# Fitting a helical minibinder to a MarR-type protein

The chemical problem at this site is that greasy and charged groups sit side by side. The target, an HTH marR-type domain-containing protein, presents helices on which leucine and methionine lie among arginine, lysine and aspartate. A binder has to cover the hydrocarbon while leaving the polar groups with either water or a suitable partner. All structures and outcomes here came from computation, and none was measured.

Target sequence: MNTTPRSQQPATTSAATAQRLQDAMKRLRARLRAESGQNATGLTATQLGVLASVVREGPVTAARLAALEHVTAQAIAQILAVLKAAGLVHSEPDPQDGRKKLISADPSATVLIDRLLTGRASFLARAIDQEVAPDEGEDVEKAIELLERLAEADLRAGGI

Starting binder, 77 residues: SDDDNAAVVAASRRKYEKTQRIYDRAHQITMQAIEDARRNGGDGESRALVLALLILLFIAYDAFMNAKADLQVAEAQ

In silico complex, binder last:
């Protein structure tokens, strides 16, 4: 999209495009975090990710959560302590193995996670309706289809 | 404990470095696709590919920034 004349050395197209892209991504990320309310939670993205996994998978062991979130046992213990102190999760002895604890979400956690997801999705839907012209809609649909094919790729699709 | 904190920092650093590598590669791929679309006159197939790559790049950017913040928090412990 960003094309320059043949005098490329003083105003290299790649460098200028990269700066614009970085700035746009920074601004969009900041806006999405603000519209979701994530900043106001006082929780890191990793802590919110663990919380979302407890909401989805609970009752669940800390070991399972560590596996789901790709963090260490030590990190999970620290994260769960923060979430417990915030009143978002609680633990009980596992009836099958009393040496282990099962972690469950408190109702406030379910409300919080739902609010964050809804706020982000609502902002995105409104922004797309306002800013994406009708003739751009076909390109958006094709891009979504490509992302769906990538998500279902059999290979070694090693997403992040 | 101090041992637990060190393990968290090390794991956070590994995730930061991994997300950085993914972001750098996604950025490179996206910039190449933008240049290729310019050469092709911006047809619909090229535009859709660039859009999909921009979305993937933003996802990678977000993950990289989140990992950076997590490392900063872990190091402050």
């Amino acid at each position: 999209m960003n094309t320059t004349p043949r005098s490329q050395q003083p105003a290299t197209t790649s460098a200028a495009t990269a700066q614009r892209l970085q700035d746009a991504m920074k601004r969009l990320r900041a806006r999405l975090r603000a519209e979701s309310g994530q900043n106001a939670t006082g929780l890191t993205a990793t802590q919110l990710g663990v919380l979302a996994s407890v909401v989805r998978e609970g009752p669940v062991t800390a070991a399972r959560l560590a596996a789901l979130e790709h963090v260490t046992a030590q990190a999970i213990a620290q994260i769960l302590a923060v979430l417990k102190a915030a009143g978002l999760v609680h633990s009980e002895p596992d009836p099958q193995d009393g040496r282990k604890k099962l972690i469950s979400a408190d109702p406030s956690a379910t409300v919080l996670i739902d609010r964050l997801l809804t706020g982000r999705a609502s902002f995105l839907a409104r922004a797309i309706d306002q800013e994406v012209a009708p003739d751009e809609g076909e390109d958006v649909e094709k891009a979504i289809e490509l992302l769906e094919r990538l998500a279902e790729a059999d290979l070694r699709a090693g997403g992040i | 404990s101090d041992d637990d904190n060190a393990a968290v920092v090390a794991a956070s650093r590994r995730k930061y470095e991994k997300t950085q590598r993914i972001y750098d590669r996604a950025h490179q791929i996206t910039m190449q696709a933008i240049e290729d679309a310019r050469r092709n006159g911006g047809d619909g197939e090229s535009r859709a590919l660039v859009l999909a790559l921009l979305i993937l790049l933003f996802i990678a950017y977000d993950a990289f920034m989140n990992a950076k913040a997590d490392l900063q928090v872990a190091e402050a412990q």

In the starting model, the binder's second helix ran across the target's Leu21, Met25 and Arg29 and also met the stretch from Asp139 to Leu147. Its first helix reached the target's Thr17 and Ala18 at one end and Gln74 and Gln78 at the other.

Every mutation below was in the binder. Each was made on the working design, meaning the best design up to that point, and compared with it.

## Phe58 to Val

Benchmarked against the starting design, the Phe58 to Val variant ranked far lower for predicted binding. On the second helix, the phenylalanine ring had nestled among the target's Met25, Leu28, Arg29 and Leu32. With valine, the model could not place the binder reliably. A small branched side chain probably could not fill the space of a broad ring.

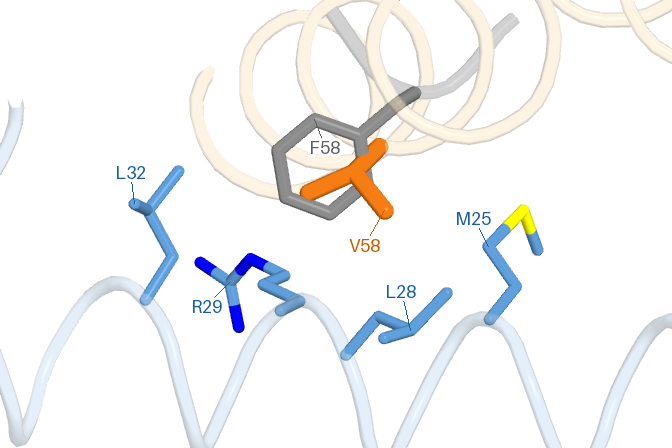
Phe58 to Val, with the old side chain in gray, the new one in orange, and the target's Met25, Leu28, Arg29 and Leu32 in blue. Throughout, dashed lines are the polar contacts of just the one model drawn; a bond that most other predictions lack is treated as absent in the text.

## Met65 to Gly

The Met65 to Gly variant's predicted affinity sank below that of the working design. Methionine, two turns farther along the second helix, had rested against the target's Arg29, which glycine only grazed. The likely cost was lost packing against the arginine, perhaps compounded by glycine's tendency to loosen helices.

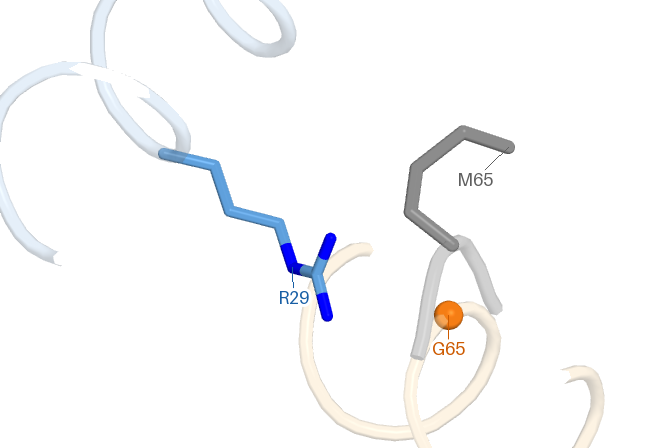
Met65 to Gly beside the target's Arg29.

## Met65 to Asp

Per the model, Met65 to Asp sharply lowered affinity for the target. Methionine's contact with the target's Arg29 gave way to a complex with no dependable arrangement. An acid near an arginine looks attractive on paper, but this result and the glycine one suggest that the position needed nonpolar reach, which neither replacement supplied.

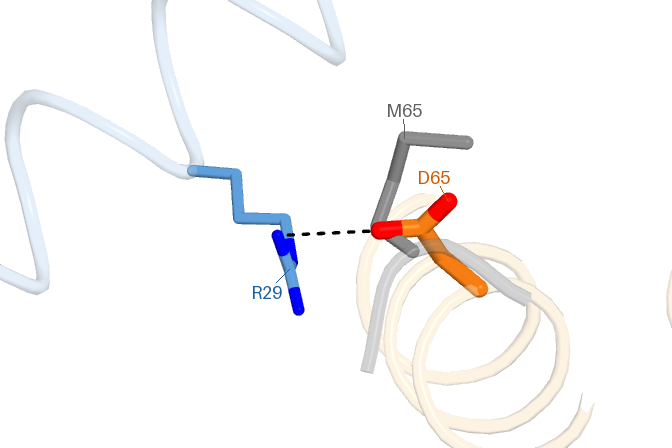
Met65 to Asp beside the target's Arg29.

## Tyr61 to Phe

Between the working design and the Tyr61 to Phe variant, the better predicted binder was the working design, by a wide margin. This second-helix tyrosine had lain against the target's Met25, Lys26 and Arg29, and removing just its hydroxyl left the docking uncertain. The hydroxyl may have suited the charged surroundings, but no hydrogen bond to it was identified, so the contacts did not explain so large a loss.

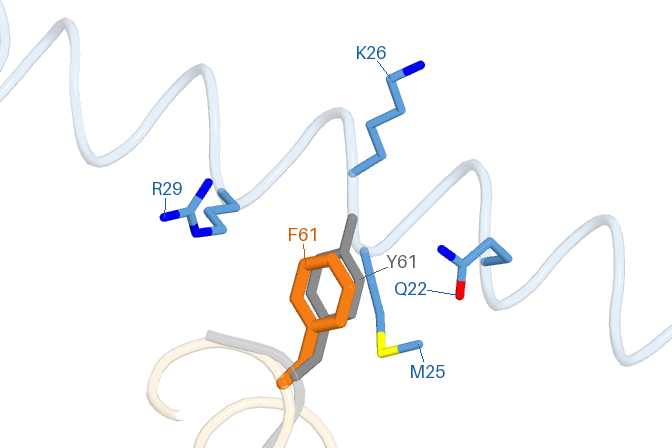
Tyr61 to Phe, overlaid on the earlier design's pose, with the target's Gln22, Met25, Lys26 and Arg29.

## Ala60 to Leu

Grafting Ala60 to Leu onto the working design improved its predicted grip on the target. Neither residue at this second-helix position touched the target consistently, although the binder's Leu51 gained a contact with the target's Ala143. Leucine may have steadied the binder's own helices or shifted how they sat, but direct contacts did not explain the gain. Leu60 was carried forward.

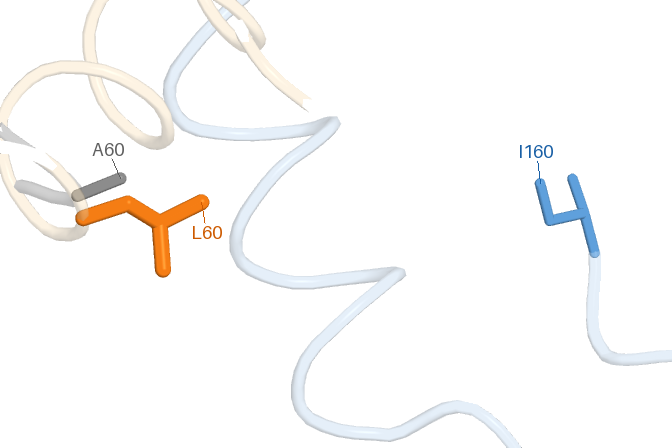
Ala60 to Leu, shown with the target's Ile160.

## Met31 to Leu

Set against the working design, the Met31 to Leu variant ranked about equally for predicted binding. On the first helix, leucine kept methionine's contacts with the target's Thr17 and Ala18 and also reached Leu21. The binder's His27 settled against that same Leu21, while its Tyr23 lost touch with the target's Met25. These changes plausibly cancelled out, and Met31 stayed.

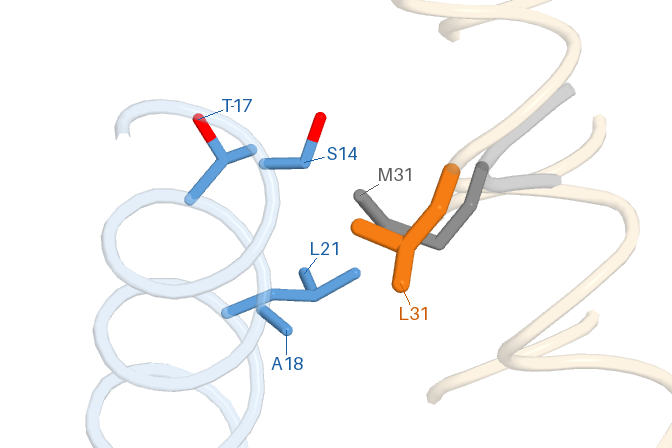
Met31 to Leu with the target's Ser14, Thr17, Ala18 and Leu21.

## Asp62 to Phe

The Asp62 to Phe variant's computed affinity fell far below the working design's. The aspartate, on the second helix, had formed a salt bridge with the target's Arg29, whereas the variant had no convincing bound position. Phenylalanine probably deprived the arginine of a hydrogen-bond acceptor and crowded it as well.

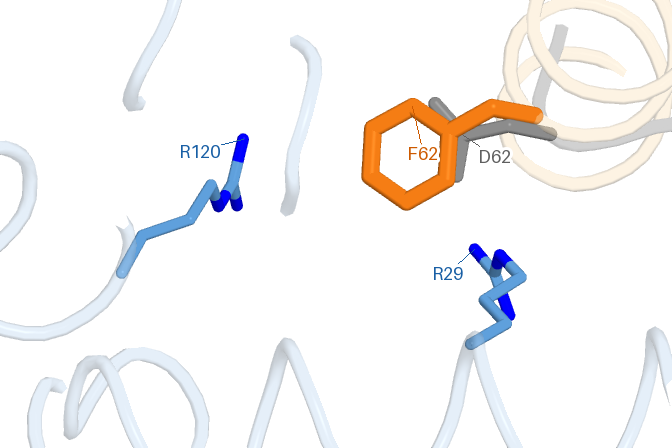
Asp62 to Phe, overlaid on the earlier design's pose, with the target's Arg29 and Arg120.

## Phe58 to Leu

According to the model, Phe58 to Leu greatly reduced affinity. The ring's contacts with the target's Met25, Leu28, Arg29 and Leu32 again gave way to an unreliable complex. Leucine is hydrophobic and comfortable in a helix, so greasiness alone seemed insufficient. Both replacements pointed to a need for the size and flat shape of the ring.

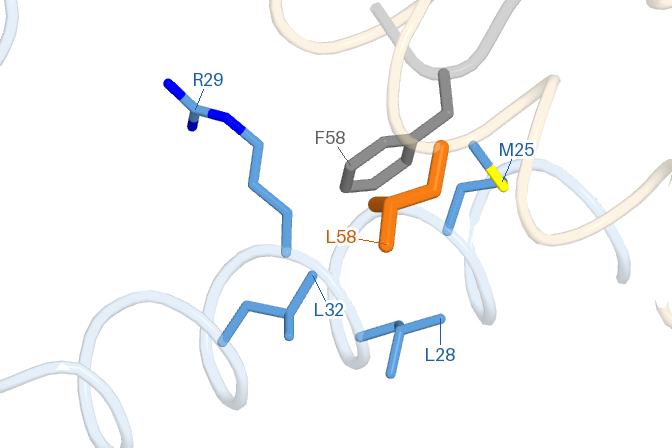
Phe58 to Leu with the target's Met25, Leu28, Arg29 and Leu32.

## His27 to Met

Of the working design and the His27 to Met variant, the better predicted binder was the variant. Histidine, on the first helix, had only brushed the target's Ala18 and Leu21, whereas methionine made proper contact with Leu21. A flexible nonpolar chain probably matched that leucine better than a rigid, polar imidazole did. Met27 joined Leu60 in the working design.

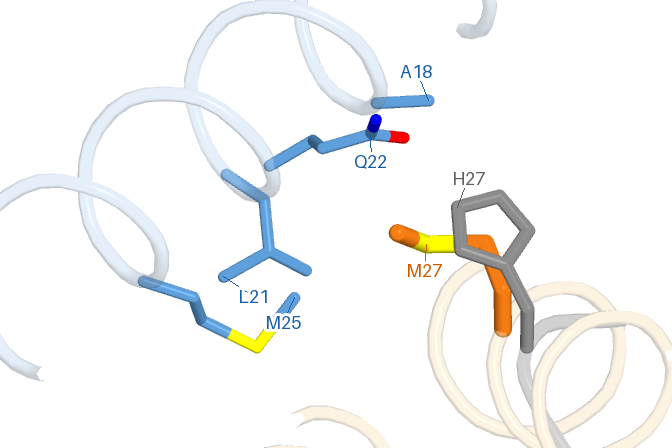
His27 to Met with the target's Ala18, Leu21, Gln22 and Met25.

## Asp62 to Asn

Putting Asp62 to Asn into the working design left its modelled grip essentially unchanged. Both side chains lay against the target's Arg29, and a hydrogen bond replaced the salt bridge. Asparagine is nearly the same size as aspartate and still offers an oxygen, which suggests that a compact acceptor mattered more than a full negative charge. Asp62 was retained.

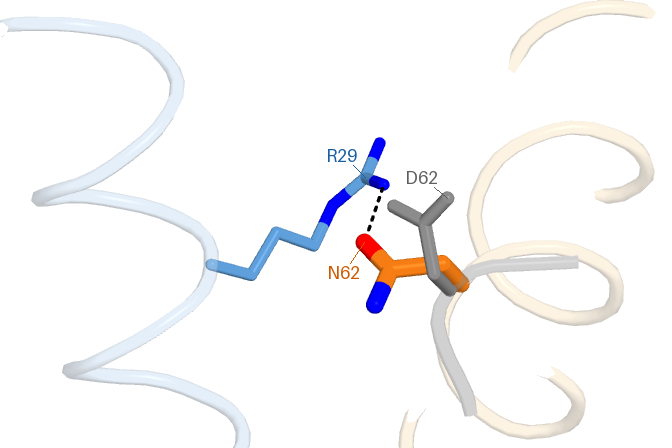
Asp62 to Asn beside the target's Arg29.

## Leu57 to Arg

Compared with the working design, the Leu57 to Arg variant ranked far lower for computed binding. This second-helix leucine had covered the target's Leu21 and Met25, and with arginine the model found no trustworthy fit. Burying a large charged group against nonpolar side chains costs it its water, which likely accounted for the drop.

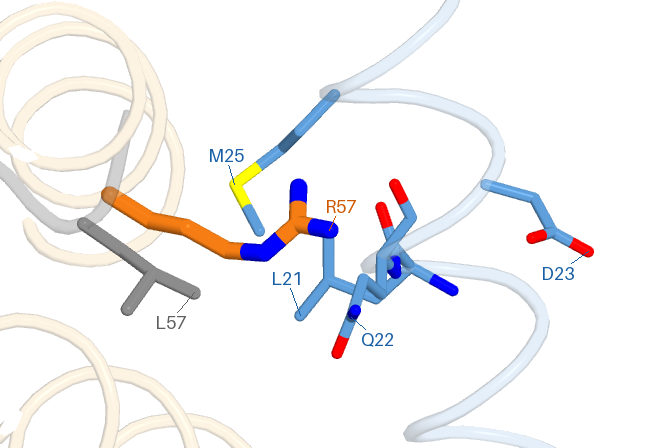
Leu57 to Arg, overlaid on the earlier design's pose, with the target's Leu21, Gln22, Asp23 and Met25.

## Ala69 to Glu

The Ala69 to Glu variant's predicted affinity rose above that of the working design. Alanine, late in the second helix, had made no lasting contact, while glutamate reached Thr44 in a target loop. No salt bridge was identified, so the benefit may have come from a longer side chain extending the interface at a polar edge. Glu69 was carried forward.

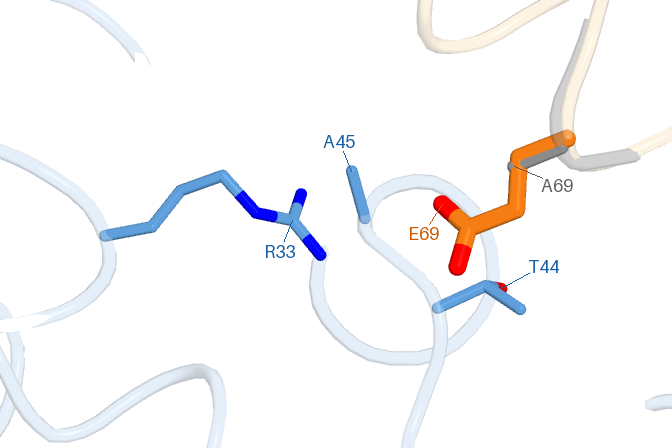
Ala69 to Glu with the target's Arg33, Thr44 and Ala45.

## Leu51 to Ile

Per the model, Leu51 to Ile did not appreciably alter affinity. Leucine, early in the second helix, had leaned on the target's Asp139, and isoleucine touched both Asp139 and Ala143. The site apparently accepted either shape of this medium-sized hydrophobic side chain, and the added contact brought no clear benefit. Leu51 stayed.

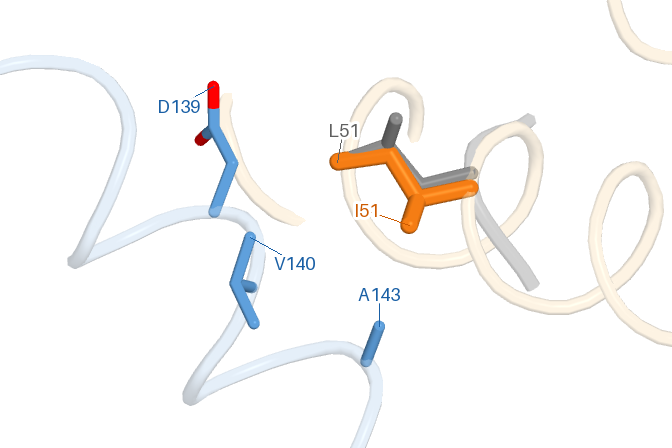
Leu51 to Ile with the target's Asp139, Val140 and Ala143.

## Asn66 to Tyr

Between the working design and the Asn66 to Tyr variant, the working design was predicted to bind far better. The second-helix asparagine had hydrogen-bonded to the target's Arg29 and touched Ala45. Tyrosine lay against the target's Ala45 and Thr46 but gave up that hydrogen bond.

Elsewhere, the binder's Glu69 left the target's Thr44 for a salt bridge with Arg29, and the binder's Val8 lost the target's Ala75. The bulky ring probably disturbed the fit more than the new salt bridge could repay.

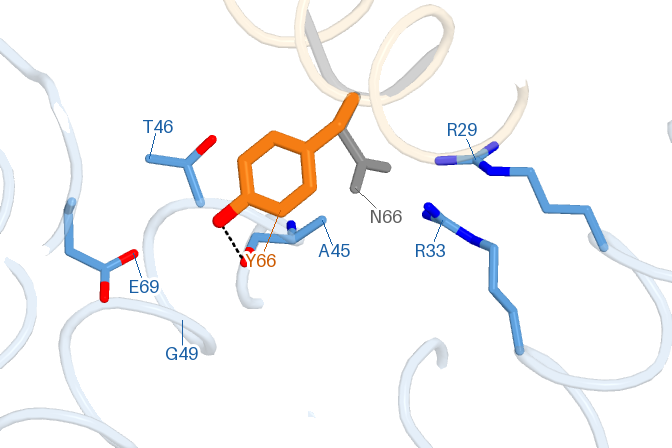
Asn66 to Tyr with the target's Arg29, Arg33, Ala45, Thr46 and Gly49, along with the target's own Glu69.

## Asp62 to Lys

Grafting Asp62 to Lys onto the working design severely loosened its predicted grip. Aspartate had paired with the target's Arg29, but lysine yielded no well-defined complex. Repulsion between the positive charges was a likely contributor. Like phenylalanine, lysine also lacked the short reach and accepting oxygen that aspartate and asparagine shared.

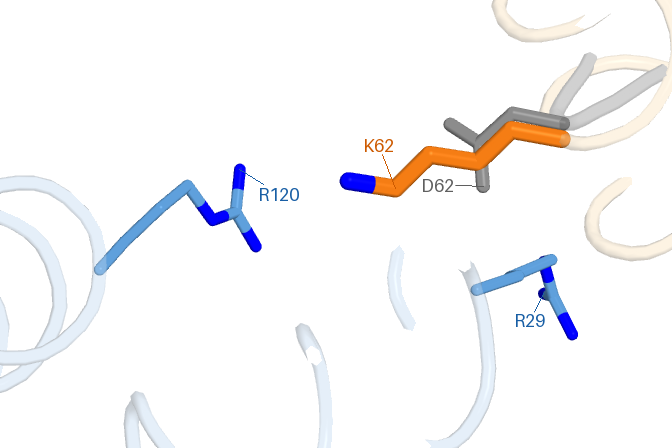
Asp62 to Lys, overlaid on the earlier design's pose, with the target's Arg29 and Arg120.

## Val8 to Lys

Benchmarked against the working design, the Val8 to Lys variant ranked lower for predicted binding. Near the start of the first helix, valine had sat against the target's Gln74 and Ala75. Lysine lay against the target's Gln78 instead, and the binder's Asn5 lost its hydrogen bond to that glutamine. The long side chain seemed to disrupt this small patch, and a new contact between the binder's Ala52 and the target's Leu147 did not compensate.

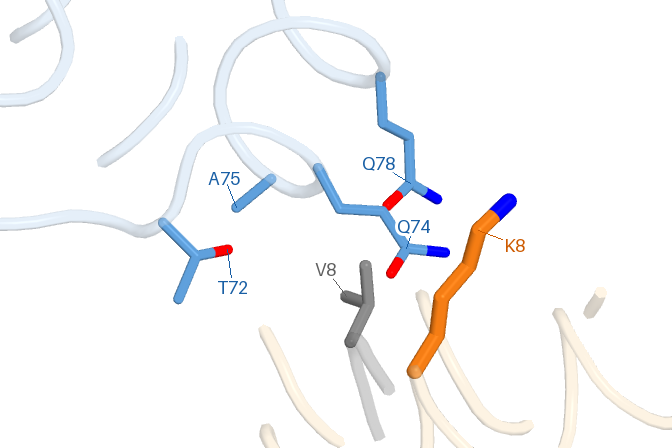
Val8 to Lys with the target's Thr72, Gln74, Ala75 and Gln78.

## Arg39 to Ile

The Arg39 to Ile variant's expected affinity stayed about level with the working design's. Arginine, at the end of the first helix, had been close to the target's similarly charged Arg6. Isoleucine made no persistent contact, while the binder's Ala52 picked up the target's Leu147. The repulsion may have been mild to begin with, since a loop residue such as Arg6 can often move aside. Arg39 was kept.

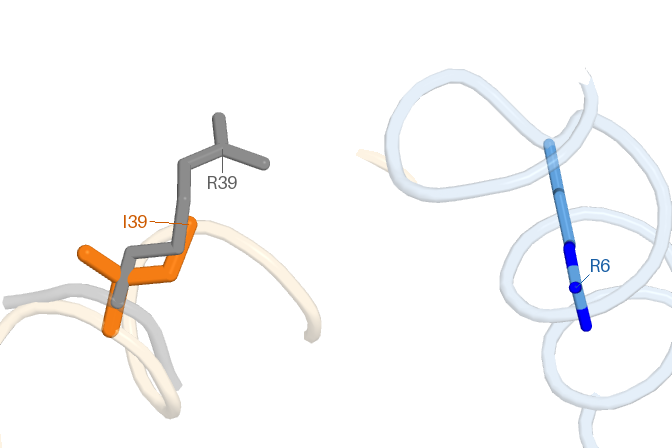
Arg39 to Ile near the target's Arg6.

## Glu35 to Trp

In the model, Glu35 to Trp made little difference to affinity. The first-helix glutamate had touched the target's Pro10, whereas tryptophan found no stable partner despite its size. That peripheral contact probably contributed little, and Glu35 remained.

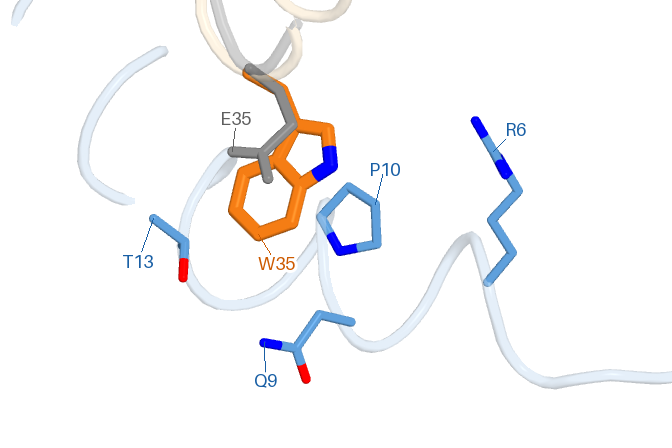
Glu35 to Trp with the target's Arg6, Gln9, Pro10 and Thr13.

## The resulting design

The best design overall combined Ala60 to Leu, His27 to Met and Ala69 to Glu. It ranked far above the start for predicted binding, and its interface was modelled with confidence.

Final sequence: SDDDNAAVVAASRRKYEKTQRIYDRAMQITMQAIEDARRNGGDGESRALVLALLILLFILYDAFMNAKEDLQVAEAQ

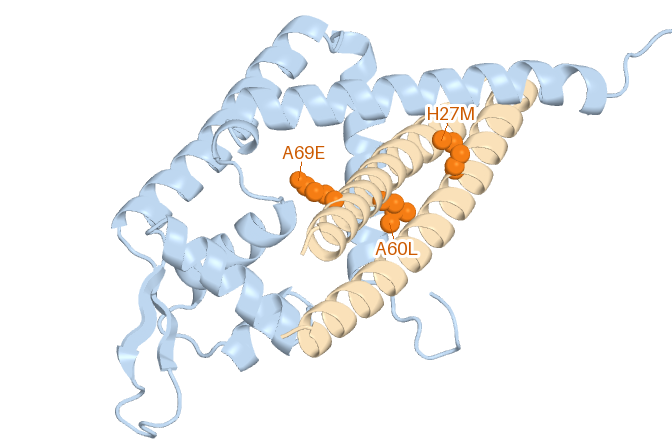
The whole final complex, with the target in pale blue, the binder in pale orange, and the changed side chains Met27, Leu60 and Glu69 as orange spheres.

## What this target wants from a binder

The predictions favored an interface built on the binder's second helix, with Leu57, Phe58 and Tyr61 covering the target's surface from Leu21 to Leu32. Position 57 favored a nonpolar side chain over a charged one, position 58 an aromatic ring over smaller aliphatic groups, and position 61 tyrosine with its hydroxyl intact.

Around the target's Arg29, they favored both packing and hydrogen bonding. That meant a long nonpolar methionine at binder position 65, a compact acceptor such as aspartate or asparagine at 62, and asparagine at 66.

Beyond that core, the model preferred the binder's Met27 against the target's Leu21, its Glu69 reaching the target's Thr44, and its Val8 beside the target's Gln74 and Ala75. Leucine at binder position 60 also helped, apparently indirectly. Binder positions 31, 35, 39 and 51 each tolerated the replacement tried.

The changes to avoid, by these predictions, were shrinking the binder's Phe58 or Met65, putting an aspartate at 65, stripping the hydroxyl from Tyr61, forcing a ring into 62 or 66, and placing a positive charge at 8, 57 or 62.